# Designing a minibinder against type I 3-dehydroquinate dehydratase

The surface covered by the binder on this Bacteroidales type I 3-dehydroquinate dehydratase consists of an exposed strand edge, a neighbouring helix and the loops around them. Hydrophobic side chains lie between strand and helix, with charged residues along the rim. The 75-residue binder lays its third strand along the target's strand and rests its first helix against the target's helix.

Target sequence: MFIIDIFRKRSLKKNESKIETSIKPLESIKSAVAFIDVEDSSFSSCKNEILSFYRENGIKGDIFFFDFRKLSDTERLITSINTTILRKDLNFYGRPSQEKISLMLEQKPDLFISLVNKDDFPIEYMAKCCEAGFKIGRKQLPGGVFDMVFSGTESEDGVPTPEYDIFLRMKELLQKIK

Starting binder sequence: MKLRDEIEDYLLQLMLDLARSRVSNAYVRGPFESEKGKIERSFKLYKEGNKKIIEIFEEPVKGFSKPFVFIFKEE

A model of the two together, with the target as the first chain:
Amino acid sequence: MFIIDIFRKRSLKKNESKIETSIKPLESIKSAVAFIDVEDSSFSSCKNEILSFYRENGIKGDIFFFDFRKLSDTERLITSINTTILRKDLNFYGRPSQEKISLMLEQKPDLFISLVNKDDFPIEYMAKCCEAGFKIGRKQLPGGVFDMVFSGTESEDGVPTPEYDIFLRMKELLQKIK
Amino acid sequence: MKLRDEIEDYLLQLMLDLARSRVSNAYVRGPFESEKGKIERSFKLYKEGNKKIIEIFEEPVKGFSKPFVFIFKEE
Repeated sequence: MFIIDIFRKRSLKKNESKIETSIKPLESIKSAVAFIDVEDSSFSSCKNEILSFYRENGIKGDIFFFDFRKLSDTERLITSINTTILRKDLNFYGRPSQEKISLMLEQKPDLFISLVNKDDFPIEYMAKCCEAGFKIGRKQLPGGVFDMVFSGTESEDGVPTPEYDIFLRMKELLQKIK
Repeated sequence: MKLRDEIEDYLLQLMLDLARSRVSNAYVRGPFESEKGKIERSFKLYKEGNKKIIEIFEEPVKGFSKPFVFIFKEE
């Protein structure tokens, strides 16, 4: 376990974004990248809502999906393979393949949005490498990656708020930033 | 309710204004109504390295609702 942590820290130190982030008004945002977890039952609705948000605000954006389910690739792949991070894409210490990371890095978005309610290393790695100037998320990552966090609430049954509902709230927050 | 929405908007603007000021640490908490029932919503401002971070947390209300709490500190 300590060996993996050493590799993780070295790779993050070498490759994490050097761009200083801050809270910015929506009017200054022309491009975006969003993270969605396919294990959340609302992921399809959330994807559609993010795409609508991009269109409504003139934002050139993309969506990356995290799908760490233990299934065969062809039987369960329900999102584009190029923008989906699969379990098989991870090296021995959890770094996503350079091919997938490069696809995200090419976007150089103004805004990075994470709806992923996990702090697993591949999510942390890509979030830290993303060269956005404003980062908003639902679960804070080590080192204070996100400038704004909206965690939402759990129901009385302990079920986390669906990522779709978190995104609706994030849209409201973004609209109020001047 | 419109009044509760206005209070939430005010608190967000307050936190944004504080983040842009000399304030390095702030905490505001109070009772709200949501689609899922009564909640306690917290706004936390803190500094990490060179940047100010705003985190918004929500918890279900357990027992009695508490009054609003405001705490902040300049650097």

All structures and binding outcomes here come from computation rather than measurement. Each variant is built on and compared with the baseline, the best design so far. Substitutions are always in the binder, and target residues are identified as such.

## Ile39Asp/Glu48Phe/Ile56Val

On the second strand, Ile39 grazes target Thr153 and Glu48 rests on target Gly143. Ile56, on the third, pairs its backbone with target Val149 and Ser151 and sets its side chain against target Phe150 and Leu173. The variant is predicted to impair binding greatly.

Val56 keeps those contacts, Phe48 covers target Gly143 and Gly144, and Asp39 has no stable partner. Arg41 even gains a salt bridge to target Glu172. The contacts do not explain so large a loss, and the starting design remains the baseline.

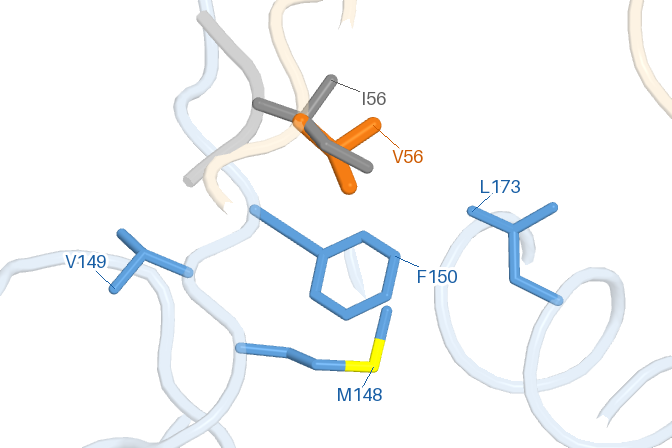
Ile56Val beside target Met148, Val149, Phe150 and Leu173, with the old side chain gray, the new one orange and target residues blue. Each close-up shows one of several predicted models, with close polar atoms joined by dashes; some don't hold up in repeat predictions, and the text doesn't count them.

## Asp9Glu

Asp9, in the first helix, lies against target Lys176 and forms a salt bridge with it. Lengthening it by a methylene is predicted to be harmless, and the baseline stays. Glu9 only brushes the lysine, which suggests that this salt bridge contributes little, as is common for exposed ion pairs.

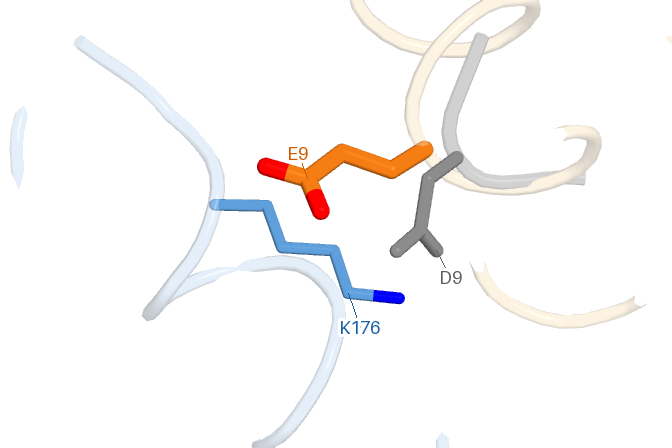
Asp9Glu beside target Lys176.

## Asn50Gln/Lys51His/Glu59Asn

Loop residue Asn50 lightly touches target Glu20, as Glu59 does target Thr153. Lys51, at the start of the third strand, hydrogen-bonds to target Thr21 and the backbone of target Gly144 and Val145, and forms a salt bridge with target Asp147. This variant comes out far behind in the prediction.

It has no reliable placement on the target. Losing Lys51 is the likeliest cause, since histidine is shorter and mostly uncharged, but that substitution is not tested alone.

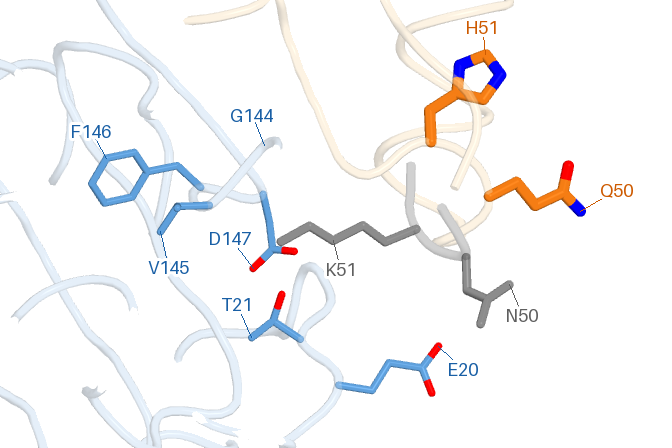
Lys51His and Asn50Gln laid onto the baseline pose, with target Glu20, Thr21, Gly144, Val145, Phe146 and Asp147.

## Lys52His

Lys52, next along the third strand, makes only glancing contact with target Asp147. With histidine here, predicted binding is essentially unchanged, and the substitution is not kept. His52 is just as peripheral, so the interface probably asks little of this side chain. New contacts elsewhere, including a salt bridge from Lys62 to target Glu156, bring no evident benefit.

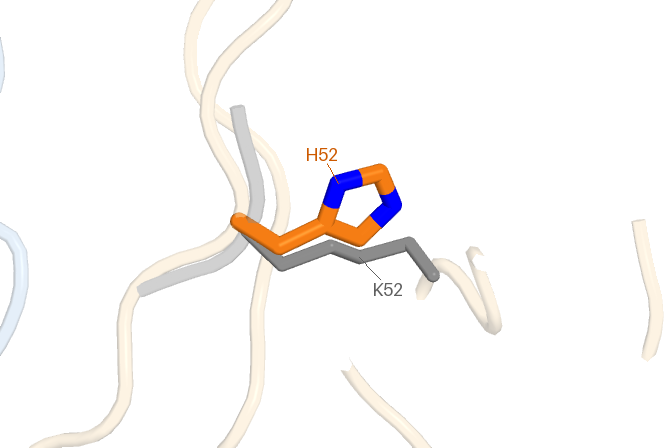
Lys52His, with no target residue close enough to be drawn.

## Glu8Gln

Glu8, in the first helix, forms a salt bridge with target Arg169. Exchanging its carboxylate for an amide is predicted to improve binding, and the variant becomes the baseline.

Gln8 has no lasting target contact, but Arg41 gains a salt bridge to target Glu172, Lys51 settles against target Asp147, and Ile56 reaches target Met148. Removing a negative charge may free Arg41 to pair with the target. That pairing also appeared with Ile39Asp/Glu48Phe/Ile56Val, however, so it does not guarantee a gain.

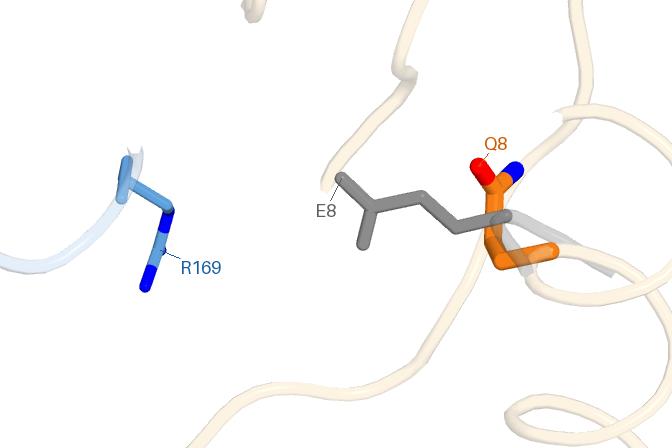
Glu8Gln beside target Arg169.

## Leu12Ala

A helical turn further on, Leu12 sits against target Leu173 and Lys176. When it is cut back to alanine, the modelled interaction gets weaker.

Ala12 reaches only the lysine. Leu16 also loses target Ile23, and Gln13 loses its hydrogen bond to the backbone of target Lys176. The leucine's bulk probably both covers a hydrophobic patch and holds the helix in position.

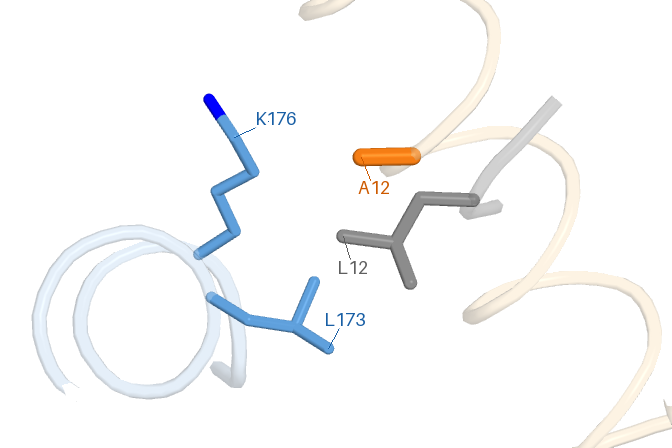
Leu12Ala with target Leu173 and Lys176.

## Leu12Phe/Gln13Glu/Ile54Arg

Leu12 contacts target Leu173 and Lys176, and Gln13 hydrogen-bonds to that lysine's backbone. Ile54 leans on target Ile23 while its backbone pairs with target Asp147 and Val149. The predicted effect is strongly negative.

No dependable complex emerges, and any of the substitutions could be responsible. Phenylalanine may crowd the helix, charged glutamate cannot donate a hydrogen bond to a carbonyl, and arginine brings charge to a hydrophobic contact.

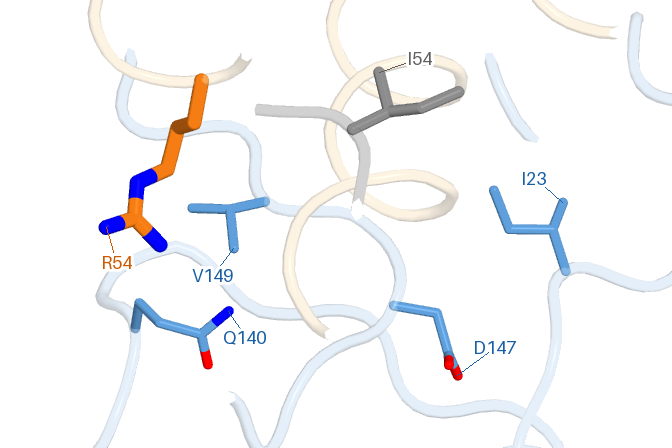
Ile54Arg laid onto the baseline pose, with target Ile23, Gln140, Asp147 and Val149.

## Phe57Val/Glu59Gln/Lys62Arg

Phe57 skims target Ser151 and Gly152, Glu59 skims target Thr153, and loop residue Lys62 has no steady partner. The variant comes out about level in the prediction and is not carried forward.

Val57 and Gln59 remain at the margin, and Arg62 does not engage the target. Such light contact probably explains why both an aromatic ring and a charge can be spared.

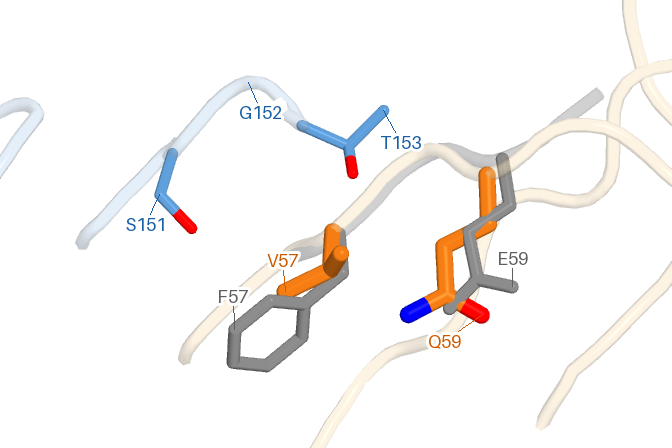
Phe57Val and Glu59Gln with target Ser151, Gly152 and Thr153.

## Asp9Glu alongside Gln8

With glutamine now next to it, Asp9 still lies against target Lys176 in a salt bridge. The predicted effect of glutamate is again neutral, so Asp9 stays.

This time Glu9 retains both packing and salt bridge, while Gln13 loses its hydrogen bond to the lysine's backbone. Either acid seems acceptable here.

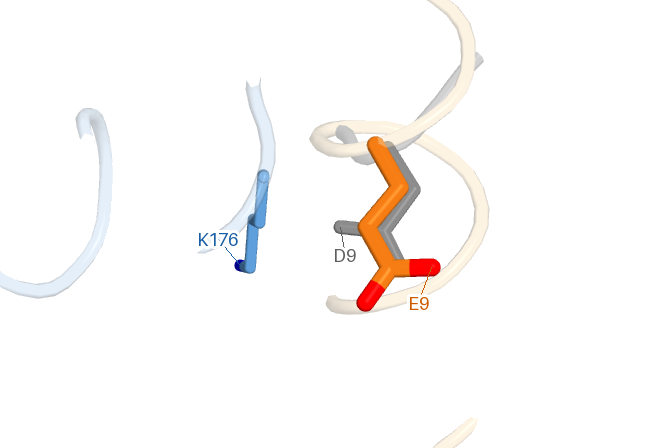
Asp9Glu shown with target Lys176.

## Phe57Asp

Phe57 sits on the third strand, just touching target Ser151 and Gly152. Aspartate here is predicted to be harmful.

Asp57 keeps the same faint contacts, but Arg41 loses its salt bridge to target Glu172 and Ile56 loses target Met148. Since valine was tolerated, loss of the ring is an unlikely explanation. Aspartate is a poor strand former and may unsettle the pairing, or its charge may be unwelcome.

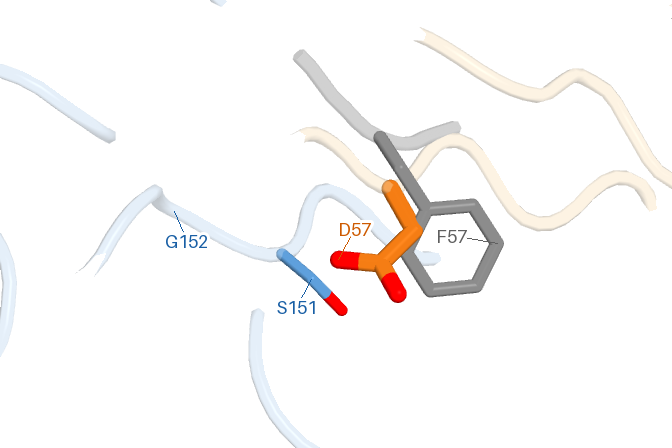
Phe57Asp beside target Ser151 and Gly152.

## Gln13Val/Glu58Gln/Glu59Leu

Gln13 hydrogen-bonds to the backbone of target Lys176. In this baseline Glu58 lies against target Phe150 and Arg169, forming a salt bridge with the arginine, while Glu59 grazes target Thr153. Together the substitutions are predicted to impair binding severely.

The binder's position becomes uncertain. Valine cannot make a side-chain hydrogen bond and glutamine cannot make a salt bridge, so the loss may come from loosening helix and strand at once.

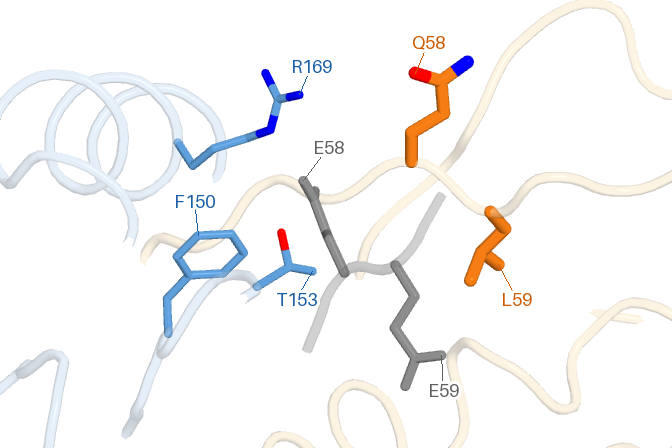
Glu58Gln and Glu59Leu laid onto the baseline pose, with target Phe150, Thr153 and Arg169.

## Leu12Met/Leu16Phe/Glu55Asp

Leu12 meets target Leu173 and Lys176, Leu16 meets target Ile23 and Ile177, and Glu55 lies across target Val149. The modelled interaction gets much weaker, with no convincing bound arrangement.

A rigid ring may not fit where Leu16 sits, and aspartate is shorter than glutamate and less suited to a strand. Their effects cannot be separated from each other or from that of Met12.

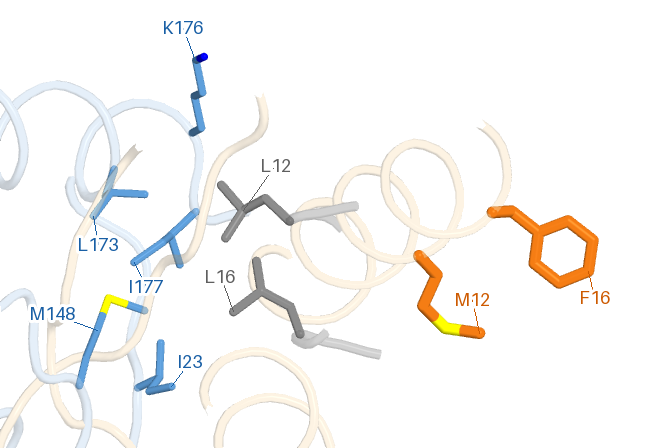
Leu16Phe and Leu12Met laid onto the baseline pose, with target Ile23, Met148, Leu173, Lys176 and Ile177.

## Leu12Met/Ile56Leu/Phe57Gln

Leu12 and Ile56 approach target Leu173 from helix and strand respectively. Ile56 also contacts target Met148 and Phe150, and Phe57 brushes target Ser151 and Gly152. The variant comes out behind in the prediction.

Met12 spreads across target Glu172, Leu173 and Lys176, and Gln57 rests on target Ser151. Leu56 keeps the backbone pairing but packs only against target Phe150, while Leu16 shifts away from target Ile23. Leucine's different branching may fill this site less well, though the accompanying substitutions could contribute.

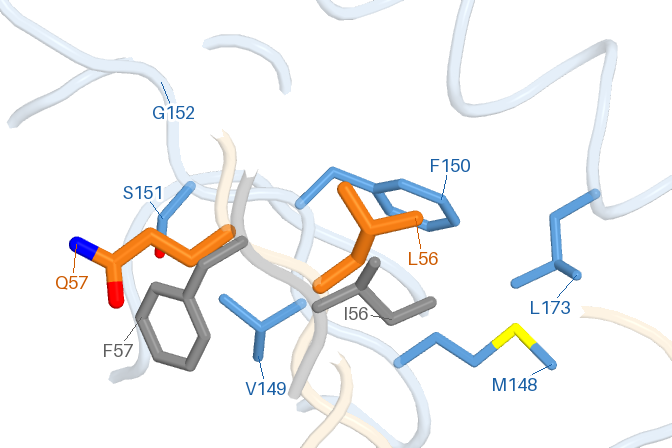
Ile56Leu and Phe57Gln with target Met148, Val149, Phe150, Ser151, Gly152 and Leu173.

## Ser21Asn/Arg41Tyr/Glu59Ser

Ser21, in a loop, has no stable target contact, and Glu59 scarcely reaches target Thr153. Arg41, on the second strand, pairs with target Glu172 while lying near the like charge of target Arg169. The combination is predicted to be very harmful.

There is no trustworthy pose to inspect. Arg41Tyr is the main suspect, because it replaces a salt-bridging side chain with a bulky ring, whereas the other positions hardly engage the target.

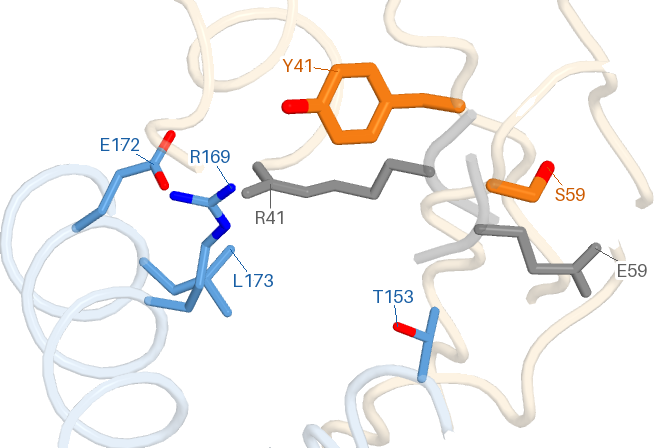
Arg41Tyr and Glu59Ser laid onto the baseline pose, with target Thr153, Arg169, Glu172 and Leu173.

## Phe57Lys

Phe57 has only slight contact with target Ser151 and Gly152. Lysine leaves predicted binding about where it was, and the baseline holds.

Lys57 touches the same residues just as lightly. The position evidently accepts a charge, which suggests that aspartate's difficulty lies in its negative sign or its backbone preferences.

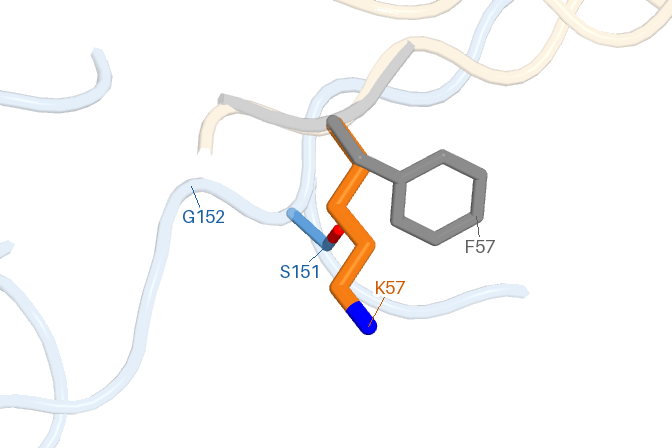
Phe57Lys beside target Ser151 and Gly152.

## Ile56Phe

Ile56 nestles among target Met148, Phe150 and Leu173, its backbone paired with target Val149 and Ser151. Phenylalanine alone has a large negative predicted effect.

Phe56 retains all those partners, Phe57 settles onto target Ser151, and Glu58 loses its packing against target Phe150. These modest changes hardly account for the outcome. The ring is plausibly too large for the site, touching the same residues with a poorer fit.

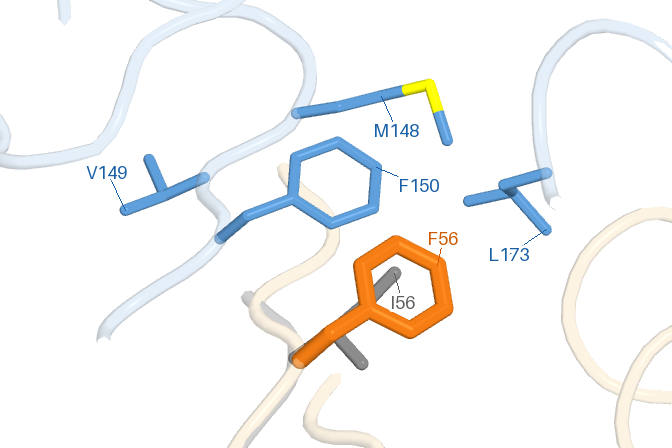
Ile56Phe with target Met148, Val149, Phe150 and Leu173.

## Arg20Met/Glu48Thr/Lys52Asn

Arg20, at the end of the first helix, hydrogen-bonds to the backbone of target Lys178. Glu48 rests on target Gly143, and Lys52 grazes target Asp147. In the prediction this variant falls far behind.

Met20 has no steady contact, Thr48 barely reaches the glycine, and Asn52 stays peripheral. Losing the arginine's hydrogen bond may release the end of the helix, although no variant isolates it.

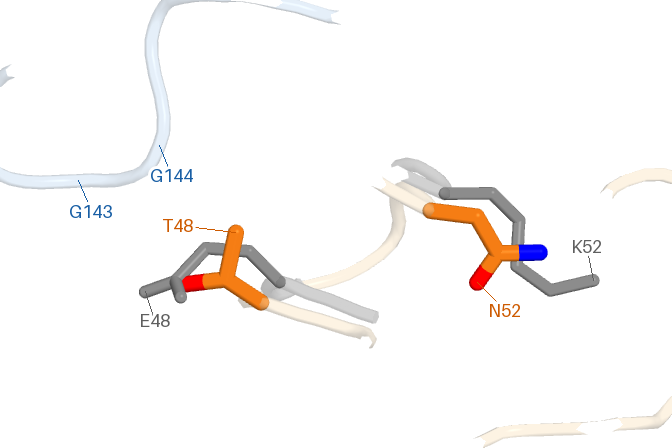
Glu48Thr and Lys52Asn with target Gly143 and Gly144.

## Glu48Val/Glu59Lys/Phe72Ala

Glu48 lies against target Gly143, Glu59 brushes target Thr153, and Phe72, on the fourth strand, has no stable target contact. The combination is predicted to be helpful and becomes the baseline.

Val48 only skims target Gly143 and Gly144, and Ala72 stays out of contact. Lys59 now packs against target Glu154. Nearby, Ile56 adds a backbone hydrogen bond to target Ser151, and Glu58 gains backbone pairing with target Gly152 and a hydrogen bond to target Thr153. Reversing a charge beside an acidic target residue may let the strand pair further along, but Glu59Lys is not tested alone.

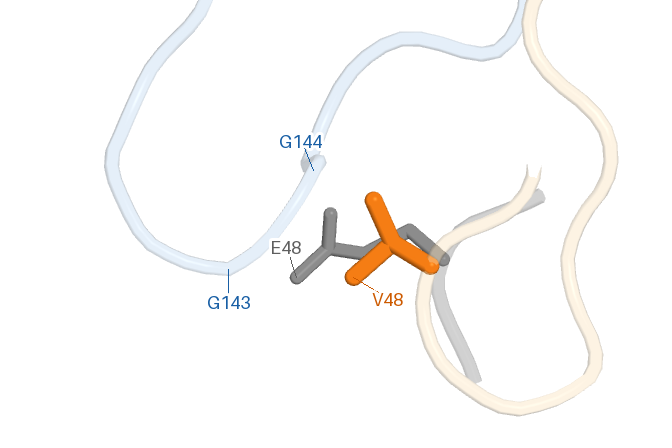
Glu48Val beside target Gly143 and Gly144.

## The resulting design and what the target wants

The best design overall carries Glu8Gln/Glu48Val/Glu59Lys/Phe72Ala. It is predicted to bind better than the starting design, with a confidently modelled interface.

Final binder sequence: MKLRDEIQDYLLQLMLDLARSRVSNAYVRGPFESEKGKIERSFKLYKVGNKKIIEIFEKPVKGFSKPFVFIAKEE

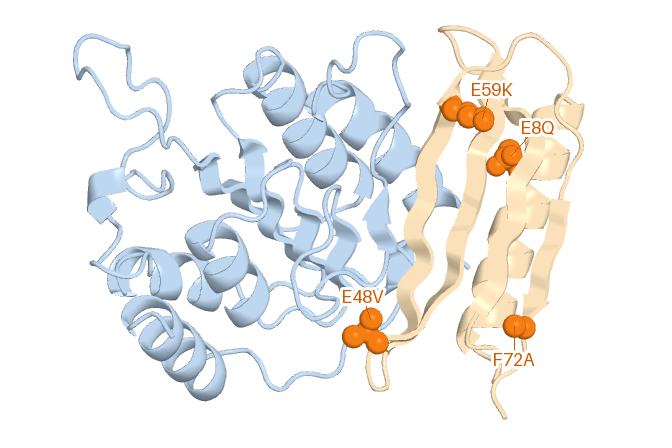
The final complex, with the target pale blue, the binder pale orange and side chains that differ from the start as orange spheres.

The predictions favor a binder strand that pairs with the target from Asp147 to Glu154, using the backbones of binder Ile54, Ile56 and Glu58. Medium-sized aliphatic side chains cover the adjacent hydrophobic surface. Single substitutions support isoleucine over phenylalanine at 56 and leucine over alanine at 12, while the case for Leu16 and Ile54 rests on contacts and combined substitutions.

Around that core, the favored designs keep Lys51 at target Asp147, Arg41 at target Glu172 and Glu58 at target Arg169, with Gln13 and Arg20 as hydrogen-bond donors to the target's C-terminal backbone. This evidence also comes from combined substitutions. Neutral glutamine is favored over glutamate at 8, and lysine at 59 may suit the acidic target loop. Positions 9, 52 and 57 allow some latitude.

The predictions argue against aspartate at 57, shrinking or enlarging the aliphatic core, and, less certainly, putting charge into that core or removing the polar contacts around it.